Substitutions in a nanobody designed against bacterial D-aminoacyl-tRNA deacylase

The target is D-aminoacyl-tRNA deacylase, a bacterial enzyme that removes D-amino acids from mischarged tRNAs. The site combines one face of a helix, the loop that follows it, and a neighboring strand and loop near the N-terminus.

Target sequence: MRVIVQRVLSASVASGDESAVHIGPGLLVLSGIAPADDQAALGWMCRKVVNLRIFDDEAGRMNRSVKDIGGEILLVSQFTLYSDVSSGNRPGFSGAAGYDIAKPLFEKFHQMVQQEMERPVATGWYGEHMQVALVNDGPVTLIIDSPTRS

Starting nanobody: QVQLVESGGGLVQTGGSLRLSCAASGRTSNILAMGWFRQAPGKEREFVSSIYWSLGTTFYANSVKGRFTISRDNAKNTVYLQMNSLKAEDTAVYYCAATAYARLGPLREEDVSYWGQGTQVTVSS

The predicted pose of the binder on its target:
């Protein structure tokens, strides 16, 4: 499992005529699912995202998690995080799980993050064309891969 | 396009009960909480109850606490408001509401993304 985590003052996602989904200060999390991802990978990533210490404490050091600051999370599916451009300028995405595998796992990940946060976690519309807007606060952007298992 | 359709309103005597239903249809994946607001004639619309869709955590206005119960049925995309021990002051149009906002606590009117058309509840003595 691969995520991009961005610390934000605000973020939103829209698709078609639906009302946009908005968050205030917190995290935008773009998530890609790999074919071999299982409950252990989802659980590890959930705990990592919720407990990531990238918000400032009273001394101005990044020692607070999104949960510590009462922040919000916008979780958006992004299979293109598994891009491969090594052989040309047209990206391949063969490292990403297909729709039928990825959608149920993403939905499970969303539920796990909500349970760990003990509050609602905003999300978009799986598999749809979406417009994502954000104000990155920092900037702070992290790429996180779940551990590989043998 | 999310649509909210209320049912179960009507006329009831003081001390009676009603159960309101609100079925959500369309692209509901962004909905994080649902709830009920009400508006009596000549008054501002007020919060009644809400529920986090996934977590099931419930919230109630002080005026209905202990008499009303909110619940959900995930399989039917439906929320319910069981209203017991009804009083004349409960007479209002009841509106179903849903939010895509991830705010902590009771559903706020300014965060409502989708509204139902309302259902009339009348409590007579």
């Amino acid at each position: 499992m691969r995520v991009i985590v961005q610390r934000v003052l605000s973020a939103s996602v829209a698709s078609g005529d639906e009302s946009a989904v908005h968050i205030g200060p917190g995290l935008l999390v773009l998530s890609g699912i790999a074919p071999a991802d299982d409950q252990a990978a989802l659980g590890w990533m959930c705990r990592k995202v919720v407990n990531l210490r990238i918000f400032d404490d009273e001394a101005g050091r990044m020692n607070r998690s999104v949960k510590d600051i009462g922040g919000e999370i916008l979780l958006v599916s992004q299979f293109t995080l598994y891009s491969d451009v090594s052989s040309g300028n047209r990206p391949g995405f063969s490292g990403a799980a297909g729709y039928d595998i990825a959608k149920p796992l993403f939905e499970k990940f969303h539920q796990m993050v909500q349970q760990e946060m003990e509050r609602p976690v905003a999300t978009g519309w799986y598999g749809e064309h979406m417009q994502v807007a954000l104000v990155n606060d920092g900037p702070v952007t992290l790429i996180i891969d779940s551990p590989t298992r043998s | 396009q999310v649509q909210l359709v209320e049912s179960g309103g009507g006329l009831v005597q003081t001390g009676g009960s009603l159960r309101l239903s609100c079925a959500a249809s369309g692209r509901t994946s962004n909905i994080l909480a649902m709830g009920w607001f009400r508006q009596a004639p000549g008054k501002e619309r007020e919060f009644v109850s809400s529920i986090y869709w996934s977590l099931g955590t419930t919230f109630y206005a002080n005026s209905v606490k202990g008499r009303f119960t909110i619940s959900r049925d995930n399989a039917k995309n439906t929320v319910y408001l069981q209203m017991n021990s009804l009083k004349a002051e409960d007479t209002a149009v009841y509106y179903c509401a849903a939010t895509a906002y991830a705010r902590l606590g009771p559903l706020r009117e300014e965060d409502v993304s989708y509204w139902g058309q309302g259902t009339q509840v009348t409590v007579s003595s």

Numbering runs sequentially along each chain, with no antibody scheme. All structures and outcomes here come from computer prediction, with nothing measured at the bench.

At the start, the binder's CDR1 reaches target Glu18 and the stretch from Pro120 to Glu128. CDR2 lies against the helix at target Gln111, Gln114 and Gln115, while CDR3 touches target Arg119, Pro120 and the Glu18 region. Each variant is compared with the template, meaning the best design so far.

In this model, S29R+S54G+Y114R appears to leave the binder far worse at binding. Binder Ser29 hydrogen bonds to the target's Gly124 backbone, Ser54 to target Gln111 and Gln114, and Tyr114 to target Glu18. The variant has no reliable pose, so its new contacts are unknown. Losing these hydroxyls together may be the problem, and the template stays.

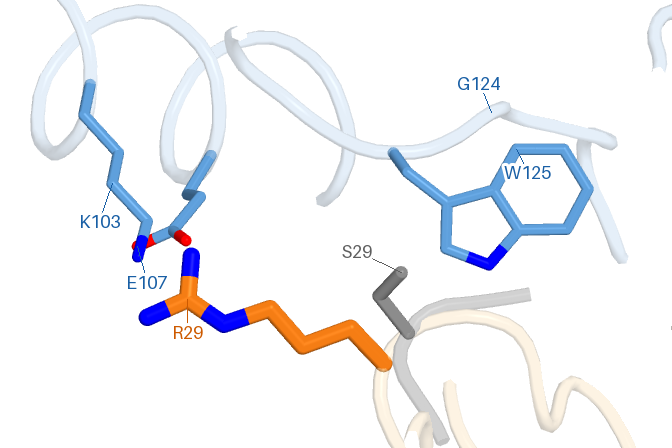
S29R laid onto the template's pose near target Gly124 and Trp125, with the old side chain gray, the new one orange and target residues blue. Throughout, dashed lines are the polar contacts of just the one model drawn; a bond that most other predictions lack is treated as absent in the text.

L32Q+Y114H likely disfavors complex formation strongly, and no dependable pose emerges. Binder Leu32 in CDR1 normally rests on target Pro120, Val121 and Ala122. A polar glutamine plausibly suits that nonpolar patch poorly, but the shorter histidine at 114 could also miss target Glu18.

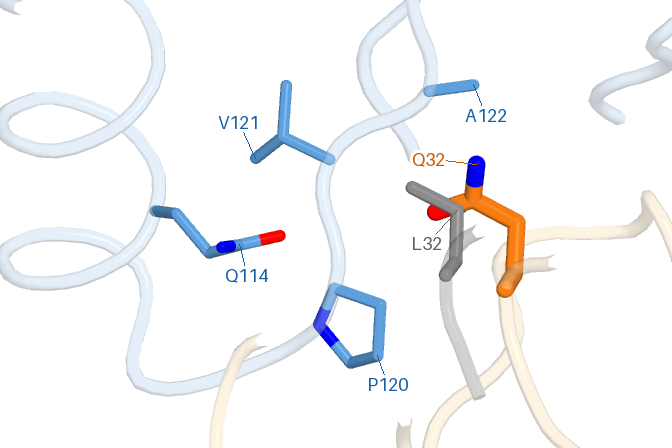
L32Q beside target Pro120, Val121 and Ala122.

For Y114E alone, the computed verdict is severely detrimental. Binder Tyr114, at the end of CDR3, hydrogen bonds to target Glu18 and leans on Ser19, whereas the glutamate variant cannot be placed convincingly. Repulsion between carboxylates is a reasonable guess, though simply losing the tyrosine may matter as much, since the arginine and histidine variants also fare badly.

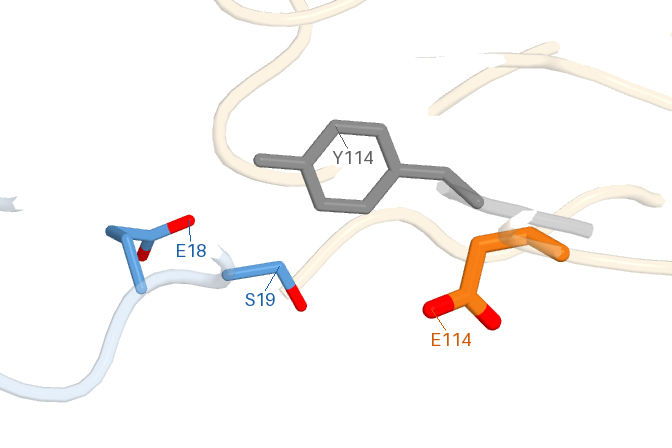
Y114E next to target Glu18 and Ser19.

Due to S29V+R103S, the predicted interaction is badly undermined, leaving no trustworthy pose. Valine has no hydroxyl to offer the target's Gly124 backbone. Binder Arg103 in CDR3 only grazes target Glu72, Arg119 and Pro120, but its charge may still help. Either substitution could be responsible.

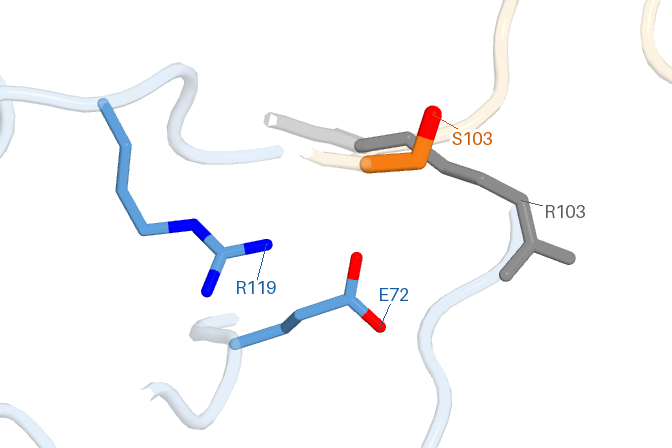
R103S near target Glu72 and Arg119.

So here's the deal with Y52L+R103N: it is predicted to bind much worse. Leucine replaces the CDR2 ring that sits on target Pro120, and asparagine removes the positive charge near target Glu72. Aromatic rings generally stack well on proline, but with the pose uncertain, the two effects can't be separated.

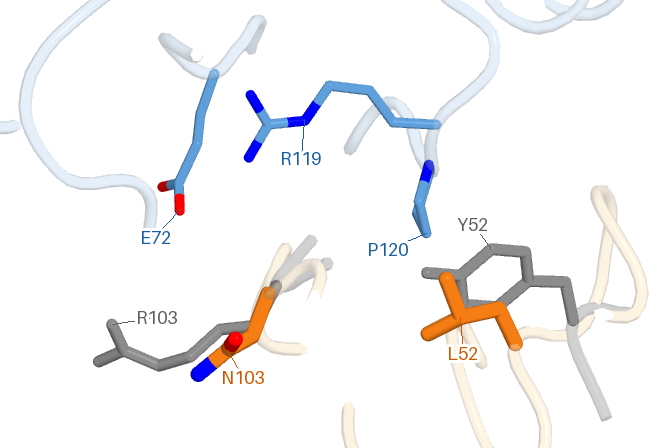
Y52L and R103N with target Glu72, Arg119 and Pro120.

L104P appears to leave the binder worse at binding in the model. Proline contacts target Arg119 just as leucine does, but elsewhere binder Ser54 loses its hydrogen bond to target Gln111, and binder Tyr101 leaves target His22. Proline's constrained backbone may reshape CDR3 and shift the fit. The starting design remains the template.

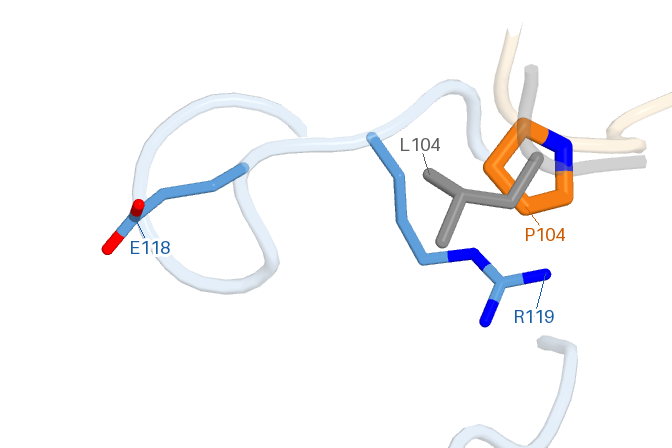
L104P alongside target Glu118 and Arg119.

L55G+Y101T likely works heavily against complex formation, and the model finds no credible arrangement. Binder Leu55 in CDR2 covers target Gln114, Gln115, Glu118 and Arg119, whose side chains have methylene groups that a leucine can lie against. Glycine offers no such surface, which may be costly, although the ring against target His22 disappears too.

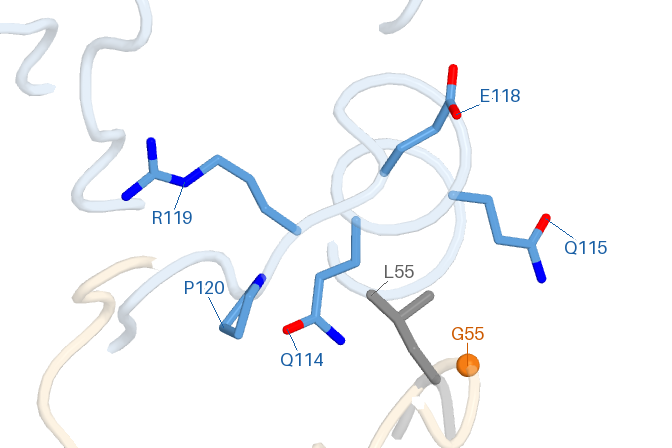
L55G facing target Gln114, Gln115, Glu118 and Arg119.

The computed verdict on N30V is beneficial. In CDR1, asparagine touches target Val21 and Trp125, while valine sits against Gly124 and Trp125. A compact side chain may settle well beside the indole in this pose, though that small contact change doesn't fully explain the gain. This becomes the template, and in it binder Arg103 forms a salt bridge with target Glu72.

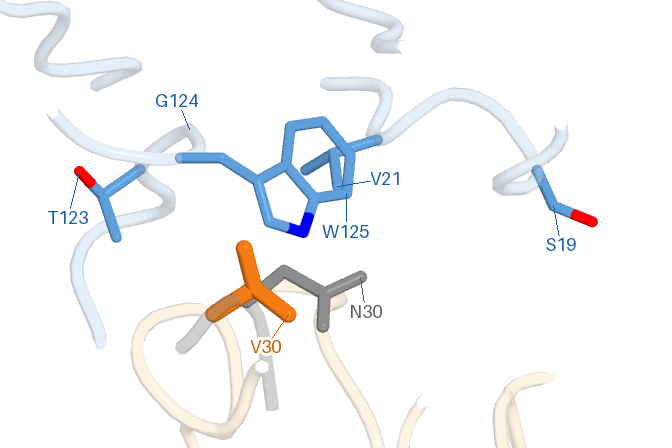
N30V among target Val21, Gly124 and Trp125.

With L32P+R103Y, the modelled interaction is severely undermined and the pose becomes unreliable. Proline removes the leucine from the target's Pro120 to Ala122 patch and may distort CDR1, while tyrosine cannot form the salt bridge to target Glu72. Neither substitution is kept.

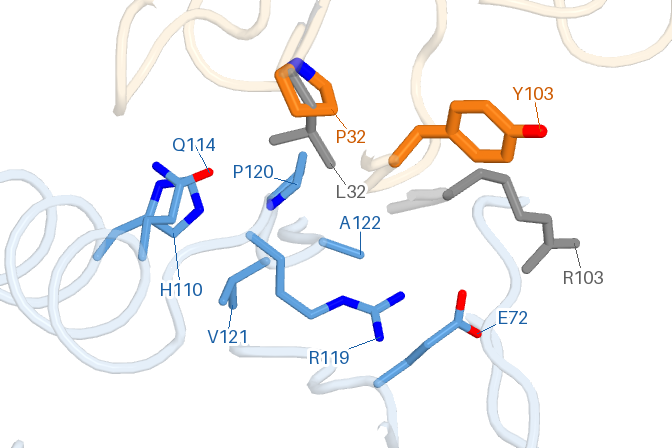
L32P and R103Y laid onto the template's pose, with target Glu72, Pro120, Val121 and Ala122.

Here's the deal with V30M+R103D+L104D: expect much weaker binding, with no settled pose to inspect. Methionine needs more room than valine beside target Gly124 and Trp125. The aspartates replace a salt bridge to target Glu72 and a nonpolar contact with target Arg119. Negative charge near Glu72 is one plausible culprit.

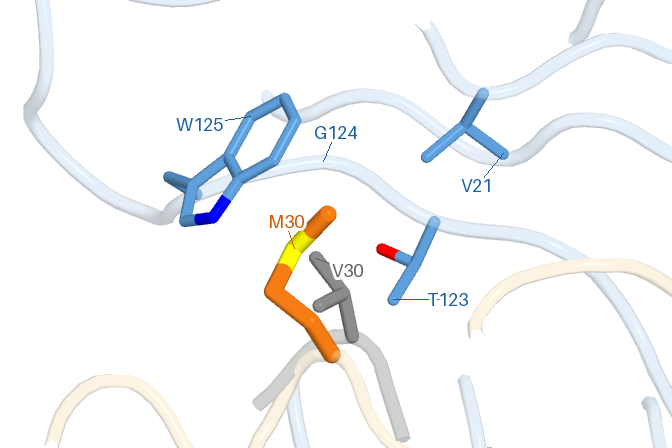
V30M laid onto the template's pose near target Gly124 and Trp125.

In this model, R27F+Y52L+L104Y appears to make a far poorer binder. Phe27 in CDR1 touches target Trp125 and Glu128, but gives up arginine's salt bridges to Glu18 and Glu128 and its hydrogen bond to Ser15. Binder Leu52 and Tyr104 still meet target Pro120 and Arg119 respectively, while other contacts come and go. The lost charge pairing is my main suspect, although nothing isolates it.

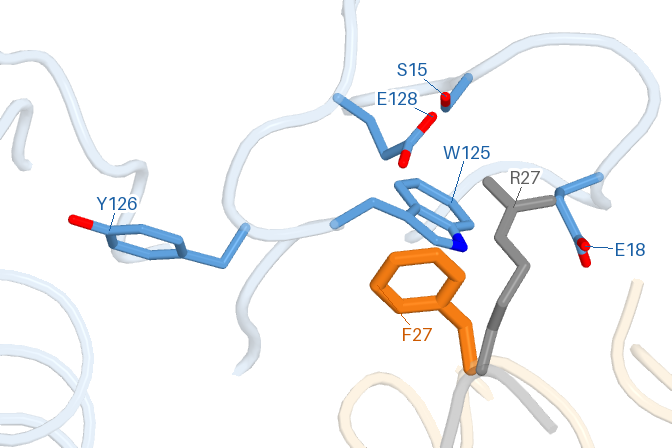
R27F with target Ser15, Glu18, Trp125 and Glu128.

L32I+S54G likely disfavors complex formation by a wide margin. Binder Ile32 keeps target Pro120 but loses Val121 and Ala122, and Gly54 only brushes the helix where serine hydrogen bonds to target Gln111. Binder Leu55 also trades target Glu118 for Gln114. Leucine's shape may matter beyond its hydrophobicity, but the missing hydroxyl could contribute too.

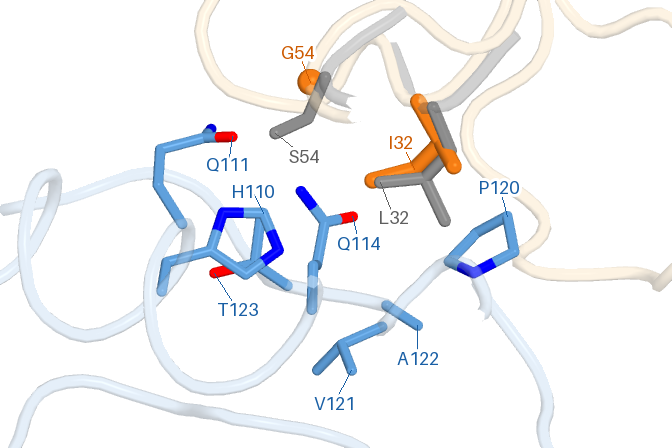
L32I and S54G with target Gln111, Gln114, Pro120, Val121 and Ala122.

For A100R+Y101S+L104K, all in CDR3, the predicted verdict is beneficial. Binder Ala100 hardly reaches the target, whereas arginine forms a salt bridge with Glu18, hydrogen bonds to Ser19 and lies against Val21 and Trp125. Binder Ser101 gives up target His22, and Lys104 keeps target Arg119. Arginine's reach and charge plausibly help, though the credit belongs to the set. The bridge from binder Arg103 to target Glu72 is among the contacts lost, so it seems dispensable here. This is the new template.

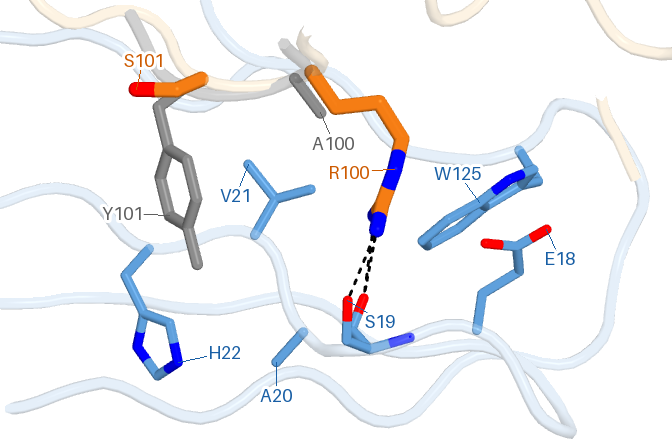
A100R and Y101S with target Glu18, Ser19, Val21, His22 and Trp125.

Due to V30N+S54T, the predicted interaction is reinforced. By now binder Val30 touches only target Trp125, while the restored asparagine lies along Thr123, Gly124 and Trp125 and hydrogen bonds to the Gly124 backbone. Binder Thr54 rests on target Gln111 and hydrogen bonds to Gln114, both of which serine had come to merely skim. Binder Arg100 loses a hydrogen bond to target Ser19. Since valine wins earlier, either the preference at 30 depends on its surroundings or threonine supplies the gain. Both substitutions join the template.

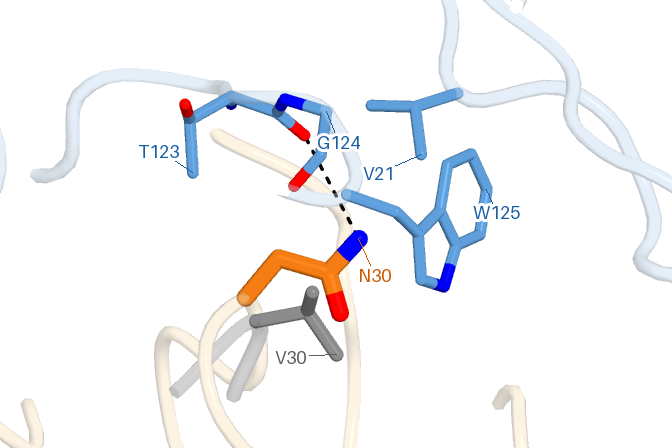
V30N beside target Thr123, Gly124 and Trp125.

So here's the deal with R27M+L32Y: predicted binding drops sharply, and no firm pose is found. Methionine cannot make salt bridges to target Glu18 and Glu128, and tyrosine may be too bulky for leucine's place on target Pro120 and Val121. The template stands.

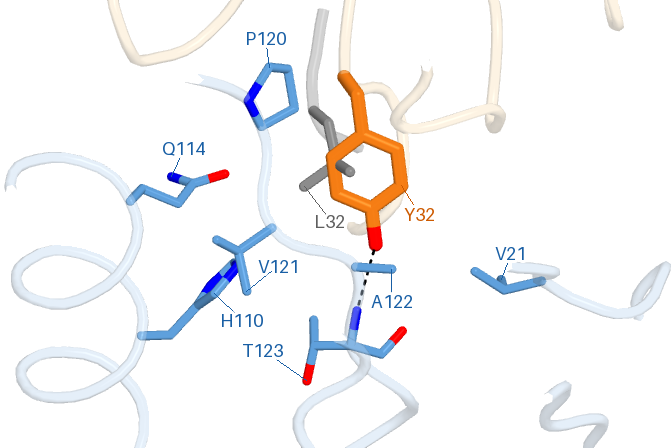
L32Y near target Pro120, Val121 and Ala122.

The best design overall is therefore the starting nanobody with S54T+A100R+Y101S+L104K, position 30 having returned to asparagine. It is predicted to bind far better than the start, with a confidently modelled interface.

Final nanobody: QVQLVESGGGLVQTGGSLRLSCAASGRTSNILAMGWFRQAPGKEREFVSSIYWTLGTTFYANSVKGRFTISRDNAKNTVYLQMNSLKAEDTAVYYCAATRSARKGPLREEDVSYWGQGTQVTVSS

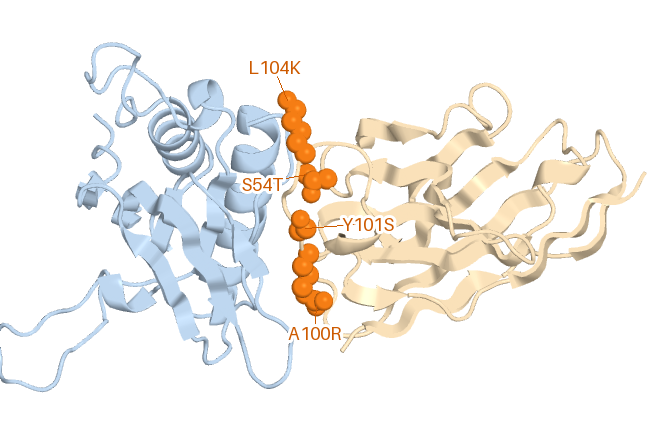
The whole final complex, with the target pale blue, the binder pale orange and side chains that differ from the start as orange spheres.

For this target, the predictions favor binder Arg27 pairing with target Glu18 and Glu128, and binder Tyr114 hydrogen bonding to Glu18. They favor leucine at 32 and tyrosine at 52 around target Pro120, plus leucine at 55 across the end of the helix. The backbone of binder Ala102 holds target Arg119, with leucine or lysine at 104 alongside. Target Trp125 is met by a compact asparagine or valine at binder position 30 and a long arginine at 100, while the helix glutamines pair with a small hydroxyl side chain at 54, threonine in the best design.

The predictions argue against glutamate at binder position 114 and proline at 104, each tested alone. On weaker evidence from combined substitutions, they also discourage glycine at 54 or 55 and replacing binder Arg27, Ser29, Leu32 or Arg103.